The target is an SH3 domain-containing protein from unclassified Anaerolineae.

Target sequence, possibly a single domain: MSRTSSTPQVEITPTSTMGPELPPSPTPPELPEQDFDHGQLVTVFGTGGDGLRLRNAPDLDAAIGFLGLENEVFRVIDGPIDSDGYIWWYLVNPYEGSKSGWAVANYLRSADAP

Starting nanobody, numbered sequentially like the target: EVQLVESGGGLVQPGGSLRLSCAASGFTFSSYNMAWFRQAPGKEREFVAESAASGKINYGASVVGRFTMSRDDSKNTVYLQMNSLRAEDTAVYYCAAAYSRRGVLGFEYWGQGTLVTVSS

All structures and binding effects described here are computational predictions rather than measurements.

## Binder positions 103 and 107

With Gly103→Lys and Phe107→Pro in CDR3, the predicted association deteriorates relative to the starting design, the initial baseline. Lys103 keeps a backbone hydrogen bond to target Arg55, adding contact with target Leu60 and a salt bridge to Asp61. Proline, which lacks an amide hydrogen, forfeits Phe107's backbone bond to target Asp50 and its packing against Ile64 and Leu67. These losses plausibly outweigh the gains, although the pose also shifts.

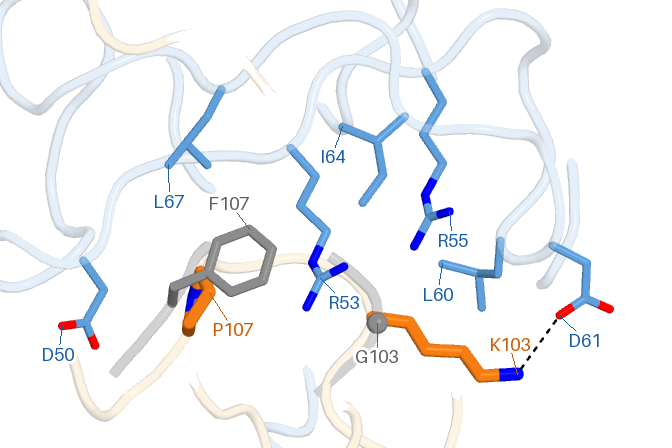
Gly103→Lys and Phe107→Pro near target Asp50, Arg55, Asp61 and Ile64, with old side chains gray, new ones orange and target residues blue. Each close-up shows one of several predicted models, with close polar atoms joined by dashes; the text counts only contacts that most of the models share.

## Binder position 104

Modelled engagement of the target by the Val104→Ser mutant wanes sharply, and no reliable binding geometry emerges. The binder's valine pairs with the backbone of target Arg53 and rests against Tyr86, Tyr107 and the target's own Val104. Serine is probably too small and polar for this hydrophobic patch.

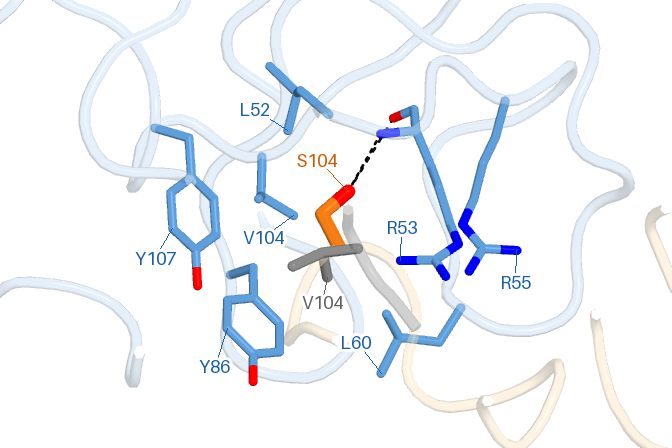
Val104→Ser among target Arg53, Tyr86, Val104 and Tyr107.

## Binder positions 27 and 106

Combining Phe27→His with Gly106→Ile is likely a major setback, leaving the binder's placement uncertain. Phe27, in CDR1, has no steady target contact, whereas Gly106 forms a backbone hydrogen bond with target Gly51. A branched side chain could obstruct this close approach, though the histidine may also contribute.

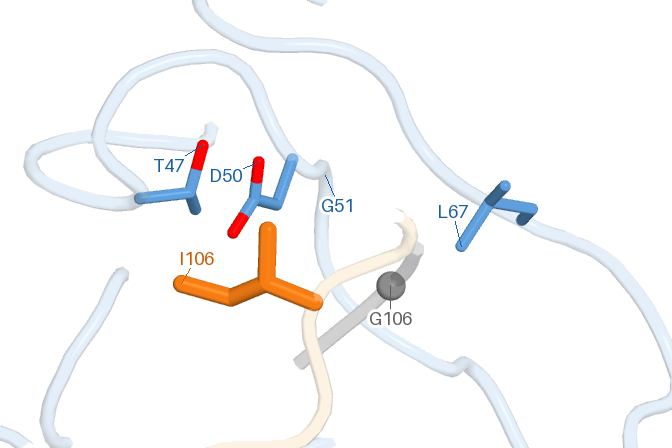
Gly106→Ile overlaid on the baseline pose, near target Asp50 and Gly51.

## Binder positions 50 and 102

With Glu50→Gln and Arg102→Tyr, the predicted association deteriorates greatly, and the complex cannot be modelled reliably. Both salt bridges made by these residues become impossible: Glu50, in CDR2, with target Arg53, and Arg102 with target Asp50. Their separate contributions are unresolved.

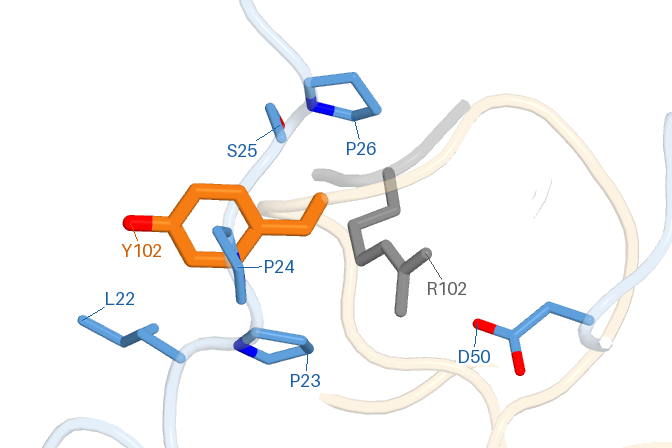
Arg102→Tyr overlaid on the baseline pose, near target Pro23 and Asp50.

## Binder position 105

The Leu105→Phe mutant's computed engagement falls steeply, with no dependable pose. Leucine lies against target Thr47 and Tyr107 while its backbone bonds to Arg53. A rigid aromatic ring may fit this space poorly despite being hydrophobic.

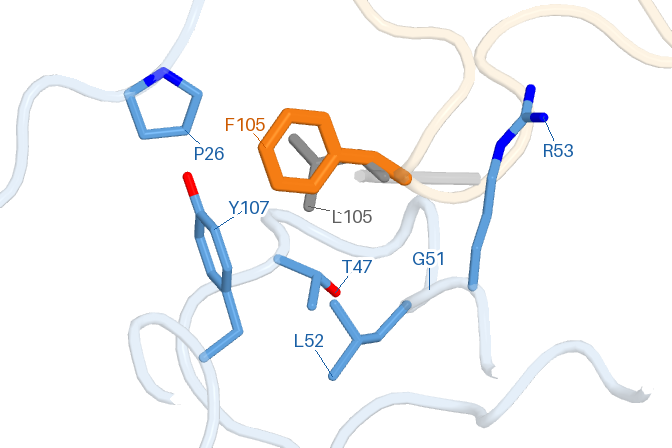
Leu105→Phe overlaid on the baseline pose, near target Thr47, Arg53 and Tyr107.

## Binder position 107

Phe107→Ile is likely a severe setback, yielding no credible docked arrangement. Isoleucine preserves hydrophobicity, but its shorter, β-branched side chain may not cover target Ile64 and Leu67 as the ring does.

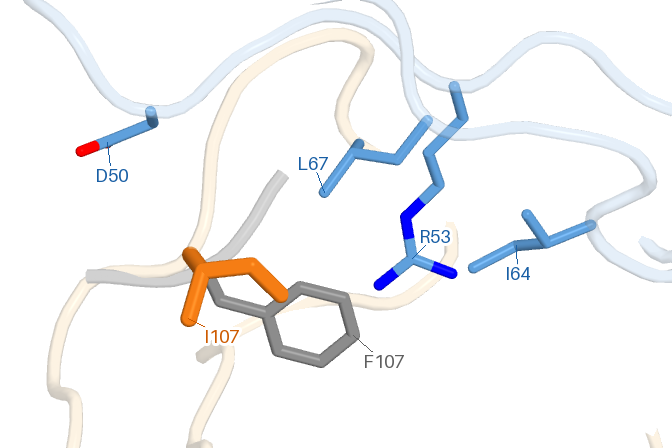
Phe107→Ile overlaid on the baseline pose, near target Ile64 and Leu67.

## Binder positions 32 and 102

With Tyr32→Ile and Arg102→Gly, the predicted association holds, and the baseline stays. Position 32 loses its faint contact with target Pro20 and Pro23. Glycine gives up arginine's contact with target Pro23 and salt bridge to Asp50, only grazing Leu60. In the shifted pose, binder Asn33 bonds to target Arg53 and binder Trp110 meets target Leu67, perhaps compensating.

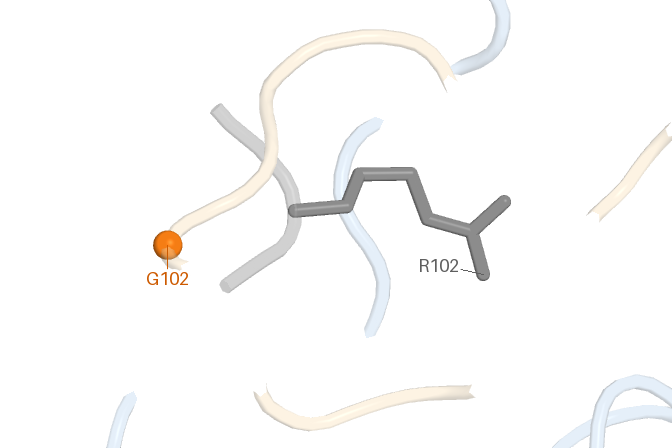
Arg102→Gly, with the baseline binder overlaid on the mutant's pose and no target residue close enough to draw.

## Binder position 102

Modelled engagement by the Arg102→Leu mutant persists essentially unchanged. Leucine settles against target Pro26 instead of Pro23 and Asp50, and the pose shifts. The arginine's salt bridge thus appears dispensable, which points to Glu50→Gln as the likelier cause of the earlier loss, although Tyr102 is untested alone.

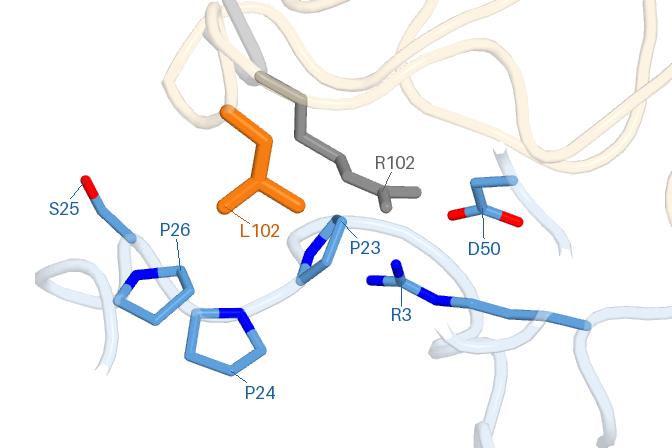
Arg102→Leu near target Pro23, Pro26 and Asp50.

## Binder position 32

Tyr32→Phe is likely neutral. Without its hydroxyl, the ring exchanges glancing contact with target Pro20 and Pro23 for packing against Met18. This CDR1 position seems peripheral, consistent with its tolerance of isoleucine.

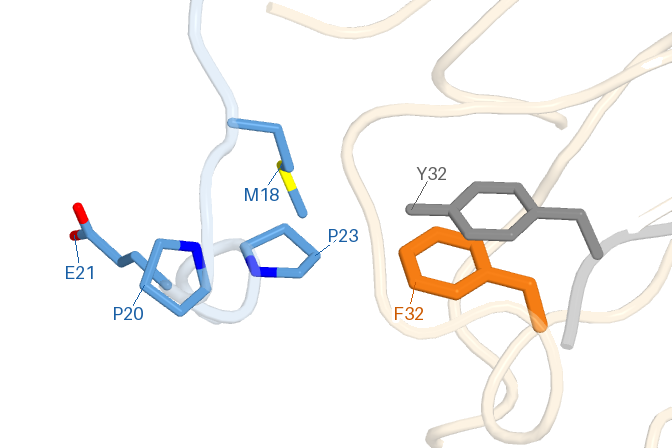
Tyr32→Phe near target Met18, Pro20 and Pro23.

## Binder position 108

With Glu108→Tyr, the association is predicted to deteriorate. Tyrosine presses against target Pro23 and Asp50, which glutamate only brushes, but the pose shifts and binder Tyr99 and Arg102 both lose Pro23. The ring may displace its neighbours rather than add to their contribution.

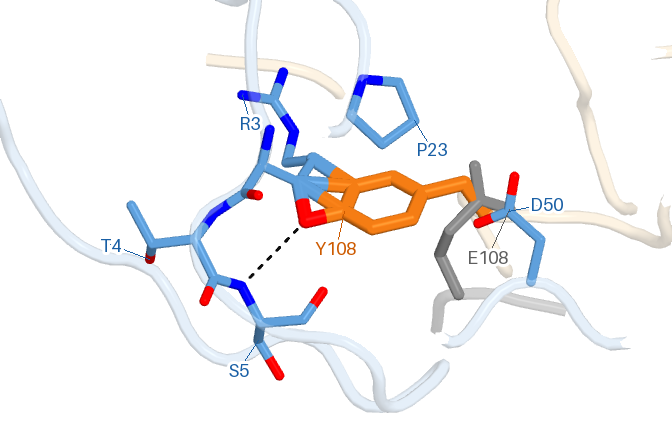
Glu108→Tyr near target Pro23 and Asp50.

## Binder positions 106 and 109

Computed engagement by the mutant carrying Gly106→Ile and Tyr109→Met wanes drastically, and its pose is undetermined. Tyr109 makes only marginal contact with target Pro20. Since both Ile106 mutants fare this poorly, crowding at target Gly51 is the simplest inference, though neither isolates the substitution.

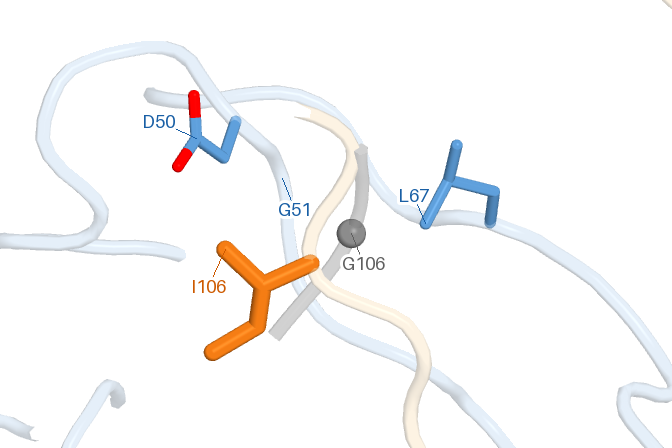
Gly106→Ile overlaid on the baseline pose, near target Asp50, Gly51 and Leu67.

## Binder positions 28 and 105

Pairing Thr28→Lys with Leu105→Val is likely a setback. Neither residue at 28 contacts the target steadily, and valine retains leucine's contacts with target Thr47, Tyr107 and Arg53. The pose shifts, separating binder Arg102 from target Pro23. Valine may fill the site less completely, but the contacts do not clearly explain the decline.

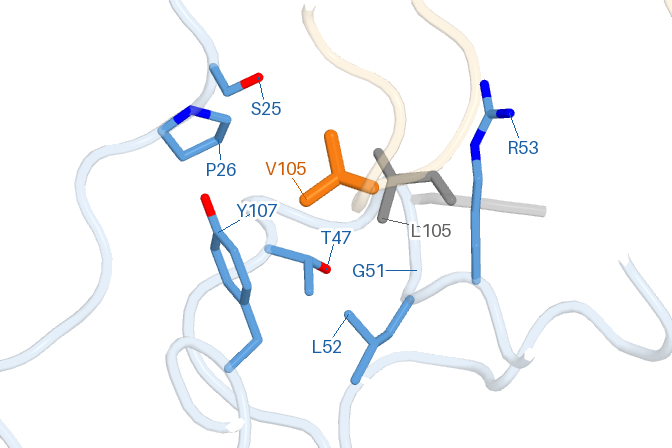
Leu105→Val near target Thr47, Arg53 and Tyr107.

## Binder position 107 revisited

With Phe107→Leu, the predicted association deteriorates markedly, and no trustworthy complex forms. Leucine lacks isoleucine's β-branch yet fares similarly, suggesting that the surface around target Ile64 and Leu67 favors the broad, flat ring.

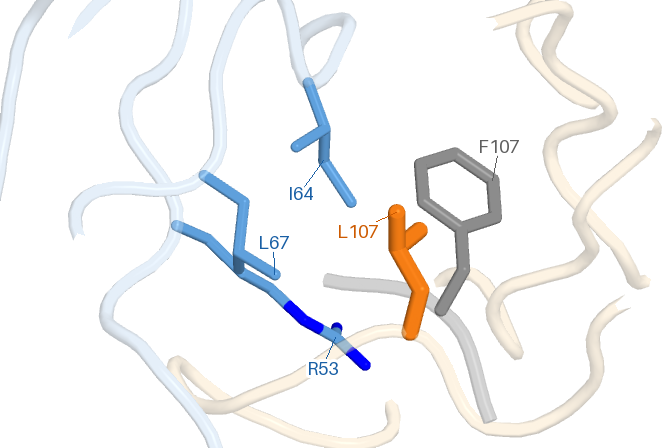
Phe107→Leu near target Arg53, Ile64 and Leu67.

## Binder position 108 revisited

Modelled engagement by the Glu108→Lys mutant intensifies, making it the new baseline. Lysine lies against target Asp50, which glutamate only skims. No salt bridge appears, but positive charge plausibly suits this acidic neighbour better than glutamate or neutral tyrosine. As the pose shifts, framework Glu44 and Trp110 gain packing with target Lys99 and Leu67, respectively, while binder Tyr99 leaves target Pro23.

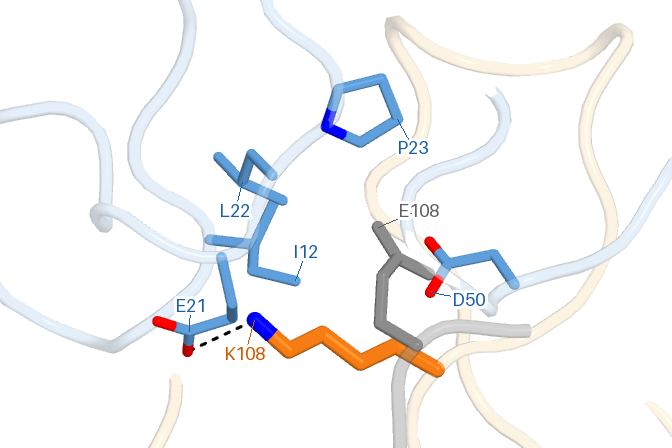
Glu108→Lys near target Pro23 and Asp50.

## Binder position 31

Ser31→Asp is likely an improvement on the Lys108 baseline and is carried forward. Neither side chain at this CDR1 position makes steady target contact. The pose shifts, but the contacts offer no explanation for the gain.

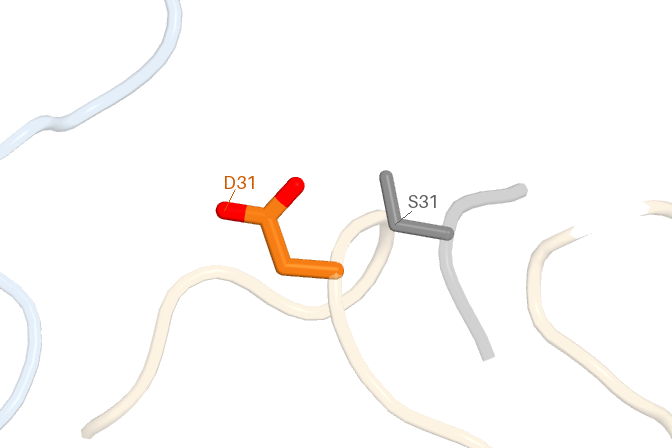
Ser31→Asp, with no target residue close enough to draw.

## Binder positions 52 and 103

With Ala52→Tyr and Gly103→Ile, the predicted association improves further, and both are retained. Where alanine has no steady contact, Tyr52 in CDR2 hydrogen-bonds to target Arg55 and the Leu60 backbone. Ile103 preserves glycine's backbone bonds to target Arg53 and Arg55 and adds nonpolar contact with Leu60, while binder Tyr99 gains target Pro24. Either substitution, or both, could account for the benefit.

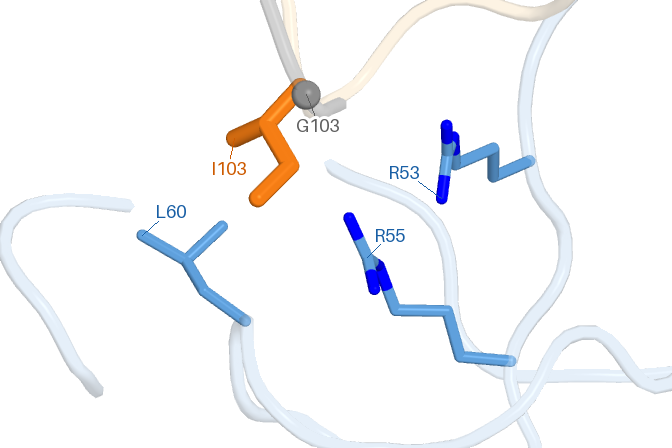
Gly103→Ile near target Arg53, Arg55 and Leu60.

## Requirements of the target

The best design carries Ser31→Asp, Ala52→Tyr, Gly103→Ile and Glu108→Lys. Its interface is confidently modelled, and its predicted binding is far better than that of the starting nanobody.

Final sequence: EVQLVESGGGLVQPGGSLRLSCAASGFTFSDYNMAWFRQAPGKEREFVAESYASGKINYGASVVGRFTMSRDDSKNTVYLQMNSLRAEDTAVYYCAAAYSRRIVLGFKYWGQGTLVTVSS

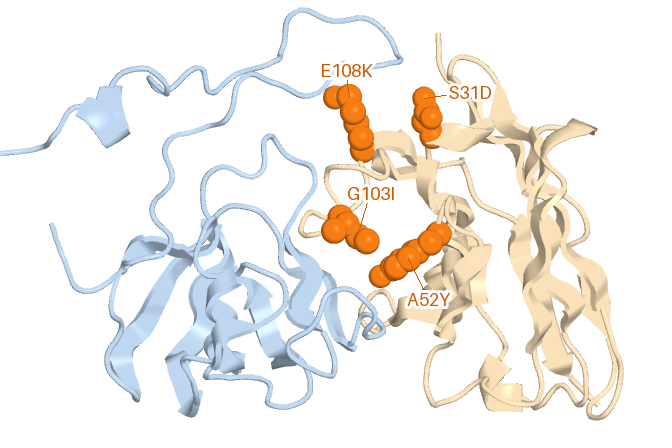
The final complex, with the target pale blue, the binder pale orange and the substituted side chains as orange spheres.

The predictions favor an interface carried by binder residues 103–107, whose backbone bonds to target Asp50, Gly51, Arg53 and Arg55. Within this stretch, they favor valine at 104 against the hydrophobic patch, leucine at 105, an aromatic ring at 107 and, less certainly, glycine at 106. Around it, they support an acidic residue at 50 facing target Arg53, lysine at 108 near target Asp50, and Tyr52 together with Ile103 beside target Arg55 and Leu60. Asp31 is favored for reasons that remain unclear, while positions 32 and 102 appear permissive.

The substitutions to avoid, on these predictions, are a small polar residue at 104, an aromatic residue at 105 or 108, an aliphatic replacement at 107 and, probably, bulk at 106 or loss of the charge at 50.